Scientist: A tryptophan sits on a strand of our target, a RelE/ParE family toxin from a Sulfobacillus type II toxin-antitoxin system, in a site that mixes hydrophobic and charged side chains. The binder is an antibody Fv.

The target is: MSRIRFARRALQDLWDYDRWRGHPNQGWDPVAFLLRQTISVYLERFPTYDELPFRALTIWDEPHGRLLDIELKRVLIAFRGKRFRVYVGPGVDPAELLVWRIRHPRQRPIEE

The starting design is: VH: EVQLLESGGGLVQPGGSLRLSCAASGFTFSKDSMSWVRQAPGKGLEWVSAINGKTGKTYYADSVKGRFTISRDNSKNTLYLQMNSLRAEDTAVYYCAKHTFLFDYWGQGTLVTVSS VL: DIQMTQSPSSLSASVGDRVTITCRASQSILFGVNWYQQKPGKAPKLLIYADFFLVSGVPSRFSGSGSGTDFTLTISSLQPEDFATYYCQQNGSNAPLTFGQGTKVEIK

Co-folded model of the target and the binder:
């Protein structure tokens, strides 16, 4: 069982990225799968959430507004010449890492 | 290990006041958000109040606004709920709960009975 | 406010039955749904977080799923220790942090 886990919304972000790229008519573009794999390989380098060398940032949830501040680490991951913003929190087990959001550099920031 | 221990419950008459305490250990108290959640006898869970750990901003359910005040003392790692103008419908077990990036830990609860 | 509508309010089942409990959010939820088990006189116990991740030590017969605003807790083969009340909860930055009304699972 992988300690790098993708929340439902992060999986949707990957799928939305494939669609946003304007897929060729010939079927699946595996770029989102490769991006997911790149994220997993990078995050596996760090045994725990605390060891991720990124500051925790307050996350703005545009559709829902915000009453309680949520903090996630924004990990910058290079993939095919782009720096994706990958928002990571701890699991119930601190060795588990949850990817909550994956944002292309042209997408609006979700942090303050 | 996260541990939460509520105290301060008891029997009180309508219109009275009580202050609940929640002693916390095993996490960075000043950064994590905390809530009070109550459960009337035989009923479901009802969120009551929350305090944001980082900003200190407070939030209340409509049923308790103006009557209850959530606060904390970071030097004592203790969460408080000041309950004023108590009503019979406030009778419940009161739990404190911790919010760590969407994960809740619960105390054992303390019973508040509002009865004449 | 996000309301969580849970169904059924109660059900009767036998050991070995497959049990399904549903929860519907009034709007989309960023950080998903948690599921809790509560036995009489005890605090709620977290079973599942972020729709489908089991807490360590929770039996694999428990599973969660979610799509849009609809969320499901399933017990694949009910055991005697599973007779309890189950709550869903929206888990996010929005207040109030709302719970479903609960589902009591009783022995048939």

Colleague: That tryptophan is Trp100. Binder residues carry HC or LC for heavy or light chain, unprefixed residues are the target's, and numbering is sequential along each chain. All structures and outcomes here are computed predictions, unverified by measurement.

Scientist: Does the LC Leu30Gly/Ala95Ser variant bind more tightly than the starting design?

Colleague: No, far less tightly, by prediction. LC Leu30 originally rests against Asp61, while LC Ala95 has no stable contact. The variant cannot be placed reliably on the target, so contacts cannot tell us which mutation is responsible.

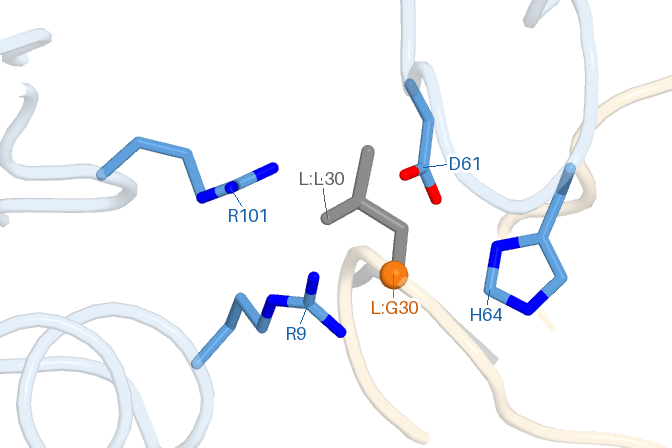
LC Leu30Gly is shown near Arg9 and Asp61, with the old side chain gray, the new one orange and target residues blue. These views use one predicted model apiece and draw its polar contacts as dashes; the text goes by what most predictions agree on, which may be fewer bonds.

Scientist: I'm thinking about LC Leu30Ser. Worth it?

Colleague: Probably, yes; a gain in binding is predicted, and it is kept. Serine hydrogen-bonds to Arg9 and Asp61, and LC Phe31 gains contact with Leu72. A hydroxyl plausibly suits these charged neighbours better than leucine's hydrocarbon does.

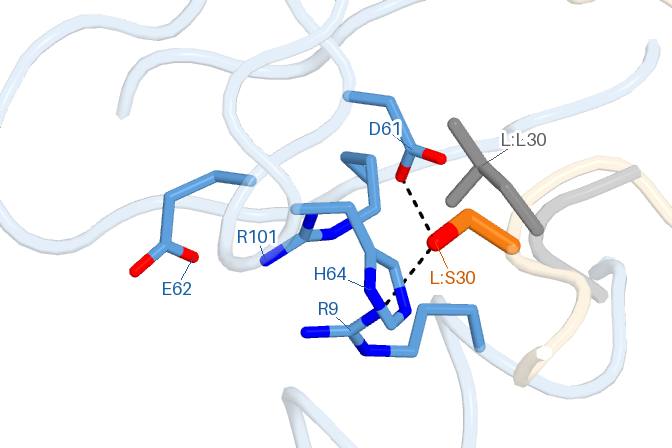
LC Leu30Ser is shown with Arg9, Asp61 and Arg101.

Scientist: Does adding LC Ser93Gly/Asn94Leu weaken or strengthen binding?

Colleague: It strengthens predicted binding, and both mutations carry forward. The old residues only graze the loop around Leu68. Now LC Leu94 lies against Asp69, while LC Gly93 brushes Ile70. Glycine's flexibility may help leucine settle, but their effects aren't separated.

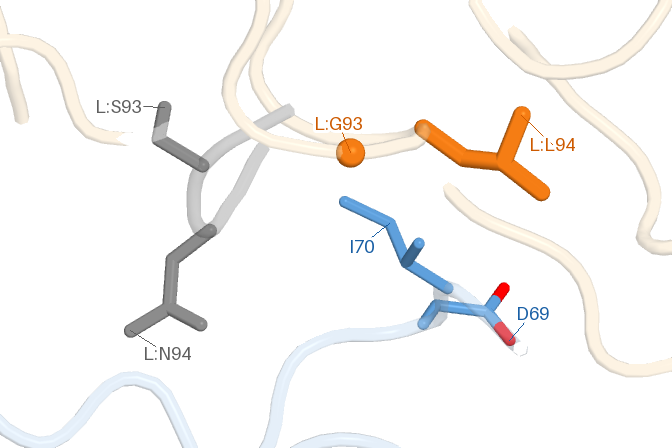
LC Ser93Gly/Asn94Leu is shown with Asp69 and Ile70, the old binder overlaid on the new pose.

Scientist: Is LC Ile29Tyr deleterious to binding?

Colleague: Yes, it is predicted to be, so the best design so far stands. The backbone hydrogen bond from LC Ile29 to Arg8 gives way to glancing contacts. LC Leu94 reaches His64, but LC Gln27 loses its hydrogen bond there, and HC Asn52 leaves Asp69.

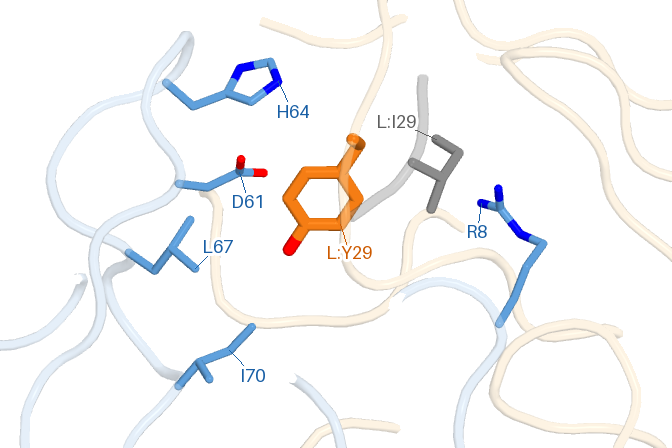
LC Ile29Tyr is shown with Arg8, Asp61 and His64.

Scientist: What's the binding outcome of HC Lys54Arg with LC Ile29Tyr/Gly92Tyr?

Colleague: A predicted reduction, so the set is dropped. HC Arg54 preserves the salt bridge to Glu71, and LC Tyr92 leans on Ile70, whereas glycine only skims Arg66 and Leu68. LC Tyr29 again lacks the bond to Arg8, perhaps without enough in return.

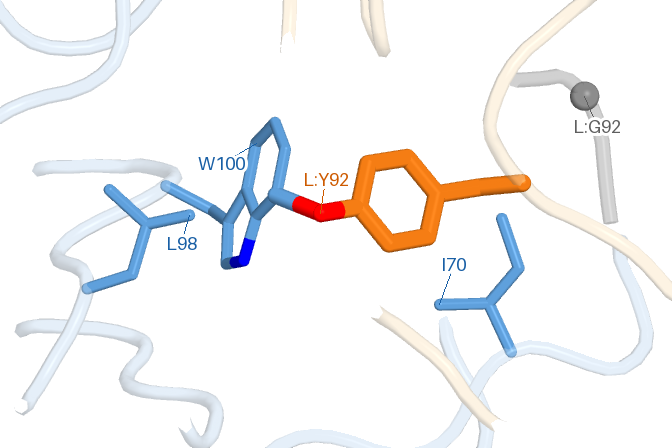
LC Gly92Tyr is shown with Ile70, Leu98 and Trp100.

Scientist: Does HC Asp104Asn with LC Ile29Tyr/Gly92Tyr bind more tightly than the best design so far?

Colleague: Yes, more tightly in the model, and all three are kept. LC Tyr29 trades the Arg8 bond for packing against Leu68. LC Tyr92 hydrogen-bonds to Asp61 and nestles against Arg66 and Leu68. HC Phe103 gains Trp100, though LC Ser30 loses Asp61 and HC Asn52 stops packing against Asp69.

The same tyrosines thus sit differently than in the previous step. HC position 104 has no stable contact before or after, so removing its charge may act indirectly, but the two steps also differ at HC position 54.

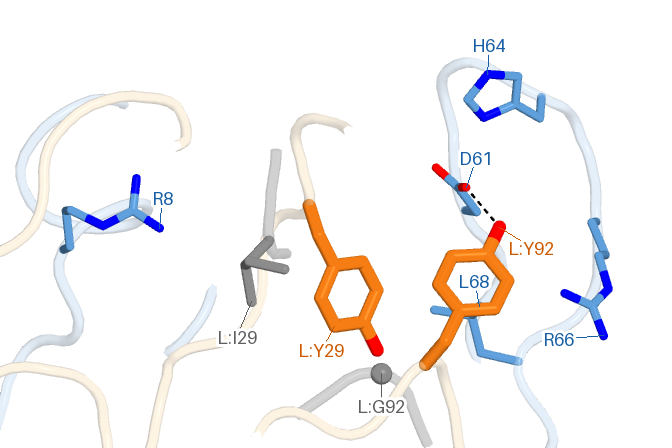
LC Ile29Tyr/Gly92Tyr is shown with Arg8, Asp61, Arg66 and Leu68.

Scientist: Is HC Lys31Arg with LC Tyr92Trp worth it?

Colleague: Not for binding; little change is expected, and neither is adopted. Arginine retains lysine's salt bridge to Asp50. LC Trp92 gives up Asp61 and Leu68 for His64 and a backbone hydrogen bond to Arg66, possibly an even trade.

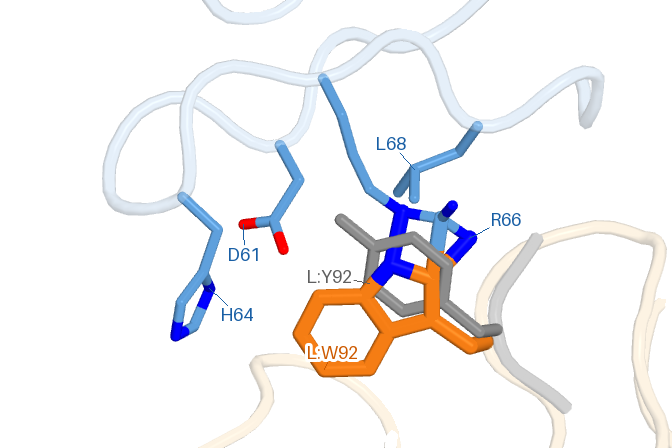
LC Tyr92Trp is shown with Asp61, His64, Arg66 and Leu68.

Scientist: Does HC Phe101His with LC Phe31Leu weaken or strengthen binding?

Colleague: It weakens modelled binding, so both phenylalanines stay. HC His101 adds a hydrogen bond to Glu71's backbone but loses Trp100, and LC Leu31 no longer reaches Leu68 or Leu72. HC Phe103 also leaves Leu98 and Trp100. Thinner hydrophobic coverage probably outweighs the contacts gained.

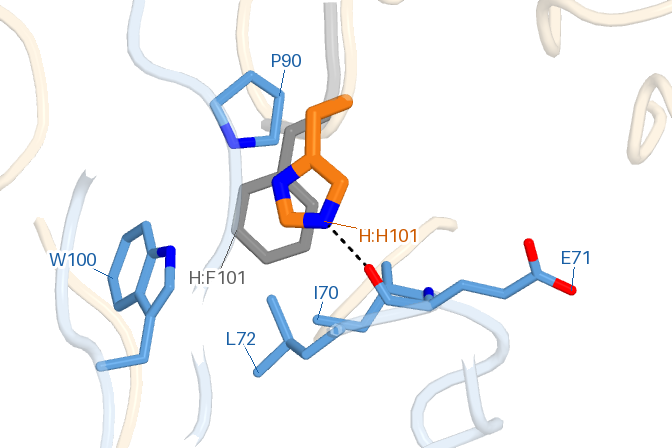
HC Phe101His is shown with Ile70, Glu71, Leu72, Pro90 and Trp100.

Scientist: Is LC Phe31Asn/Leu94Tyr deleterious?

Colleague: Yes, severely so in the prediction, and it is discarded. LC Phe31 normally covers Leu68, Ile70, Leu72 and Trp100, and LC Leu94 meets Asp69. A small polar asparagine seems ill-suited to that hydrophobic patch, but no reliable arrangement emerges, and the tyrosine may contribute.

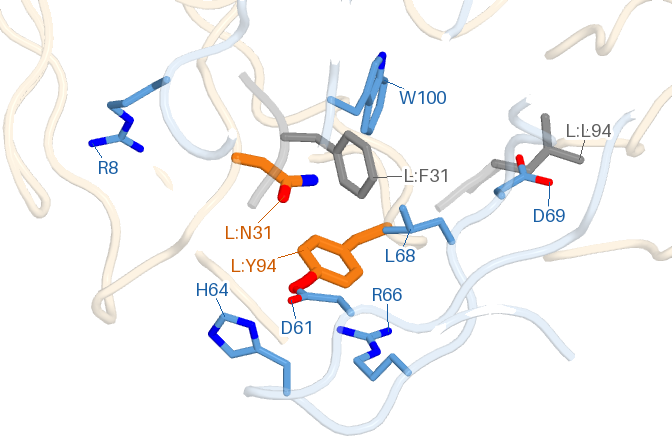
LC Phe31Asn/Leu94Tyr is shown with Leu68, Asp69 and Trp100.

Scientist: What's the outcome of HC Lys54Asn/Phe103Tyr?

Colleague: A reduction in computed binding, so neither stays. HC Asn54 replaces the Glu71 salt bridge with a hydrogen bond and packing. HC Tyr103 loses phenylalanine's contacts with Gly91, Val92, Leu98 and Trp100, perhaps because its hydroxyl is hard to bury. Either change could matter.

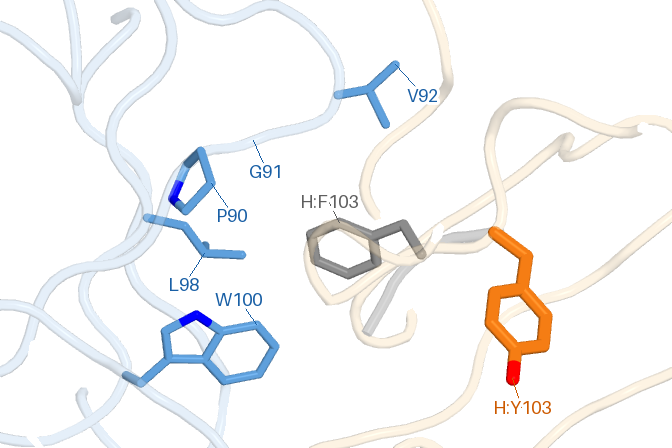
HC Phe103Tyr is shown with Gly91, Val92, Leu98 and Trp100.

Scientist: Does HC Lys54His alone give tighter binding?

Colleague: No, weaker binding is predicted, and lysine stays. Histidine touches Glu71 without a salt bridge, and despite some gains elsewhere, HC Phe103 comes away from Gly91, Leu98 and Trp100. Histidine is mostly uncharged, which suggests that positive charge helps here.

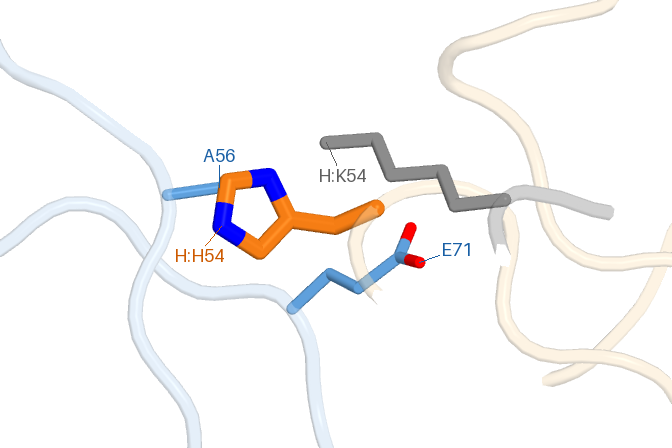
HC Lys54His is shown with Ala56 and Glu71.

Scientist: How about HC Phe101Met with LC Tyr92Phe? Worth it?

Colleague: Probably not; binding is predicted to fall, and the pair is dropped. HC Met101 keeps Trp100 but loses Ile70, Leu72 and Pro90. LC Phe92, lacking the hydroxyl that bonds to Asp61, retains only Leu68. Both plausibly cost something.

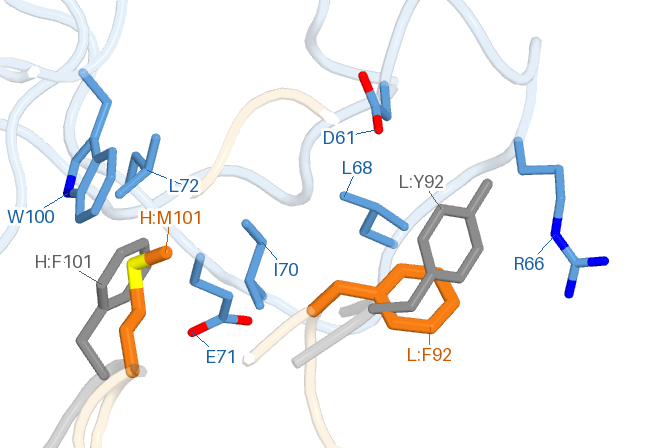
HC Phe101Met and LC Tyr92Phe are shown with Asp61, Leu68, Ile70 and Trp100.

Scientist: Does LC Ser30Leu/Tyr92Gly/Leu94Asn weaken or strengthen binding?

Colleague: It weakens predicted binding, so these reversions are not kept. The binder shifts on the target. LC Leu30 lies against Arg9 and Arg101 without serine's hydrogen bond, LC Gly92 loses the tyrosine's contacts, and LC Asn94 leaves Asp69. HC Tyr59 also loses its bond to Asp69. No single mutation can be blamed.

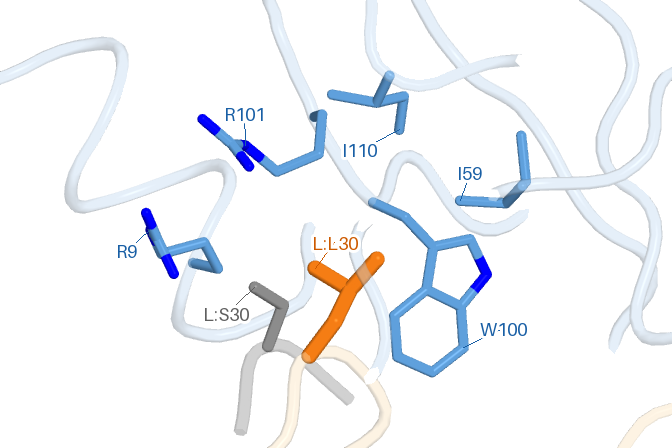
LC Ser30Leu is shown with Arg9, Trp100 and Arg101.

Scientist: Is LC Asp51Asn deleterious?

Colleague: Yes, a large loss of binding is predicted, and aspartate stays. Asparagine is similar in size but neutral, and the salt bridge to Arg8 disappears. LC Ser67 moves against Arg8, LC Ser30 switches from Arg9 to Asp61, and HC Phe103 loses Trp100. The charge pair likely anchors the wider interface.

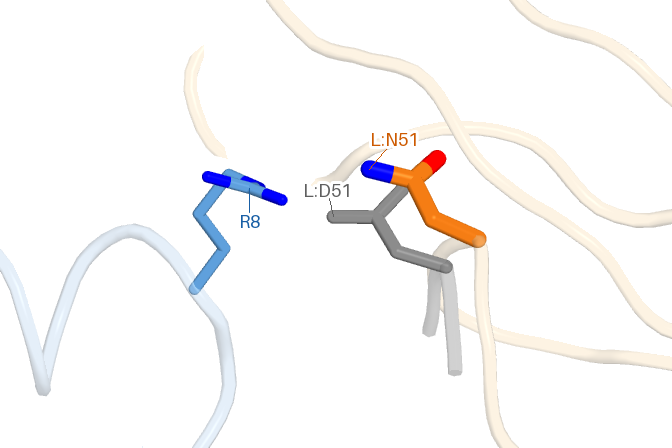
LC Asp51Asn is shown with Arg8.

Scientist: What's the binding outcome of LC Leu94Ile?

Colleague: No meaningful shift is predicted, so leucine remains. Both isomers rest against Asp69, suggesting that this contact tolerates different branching.

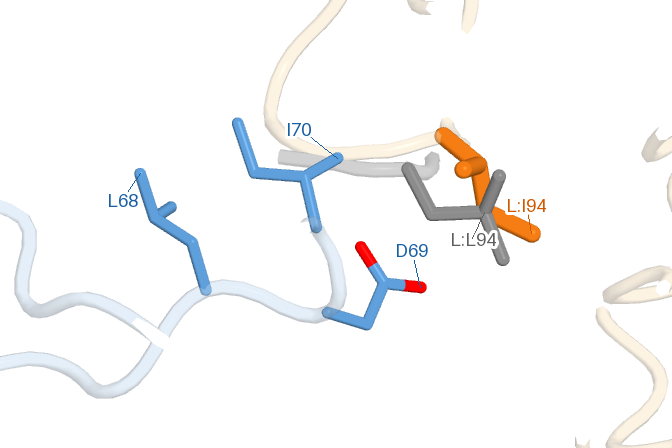
LC Leu94Ile is shown with Leu68, Asp69 and Ile70.

Scientist: Which design comes out best overall?

Colleague: The one with HC Asp104Asn and LC Ile29Tyr/Leu30Ser/Gly92Tyr/Ser93Gly/Asn94Leu. It is predicted to bind far better than the start, with a confidently modelled interface.

Its sequence is: VH: EVQLLESGGGLVQPGGSLRLSCAASGFTFSKDSMSWVRQAPGKGLEWVSAINGKTGKTYYADSVKGRFTISRDNSKNTLYLQMNSLRAEDTAVYYCAKHTFLFNYWGQGTLVTVSS VL: DIQMTQSPSSLSASVGDRVTITCRASQSYSFGVNWYQQKPGKAPKLLIYADFFLVSGVPSRFSGSGSGTDFTLTISSLQPEDFATYYCQQNYGLAPLTFGQGTKVEIK

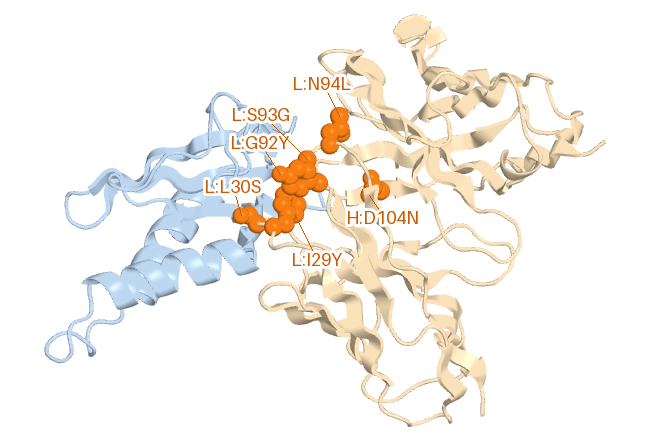
The final complex is shown with the target pale blue, the binder pale orange and side chains that differ from the start as orange spheres.

Scientist: So what does this target want from a binder?

Colleague: The predictions favor phenylalanines at HC 101, HC 103 and LC 31, covering Trp100 and its hydrophobic neighbours, though that evidence comes from combined mutations. Around them, they favor complementary charges: above all LC Asp51 for Arg8, then HC Lys54 for Glu71, with lysine or arginine at HC 31 facing Asp50. They also favor a small hydrogen-bonding residue at LC 30 beside Arg9 and, along the loop from Asp61 to Asp69, tyrosine at LC 92 and leucine or isoleucine at LC 94.

They argue against neutralizing the Arg8 or Glu71 salt bridges, making the central rings smaller or more polar, and adding LC Tyr29 alone. That tyrosine is part of a predicted gain only alongside LC Tyr92 and HC Asn104.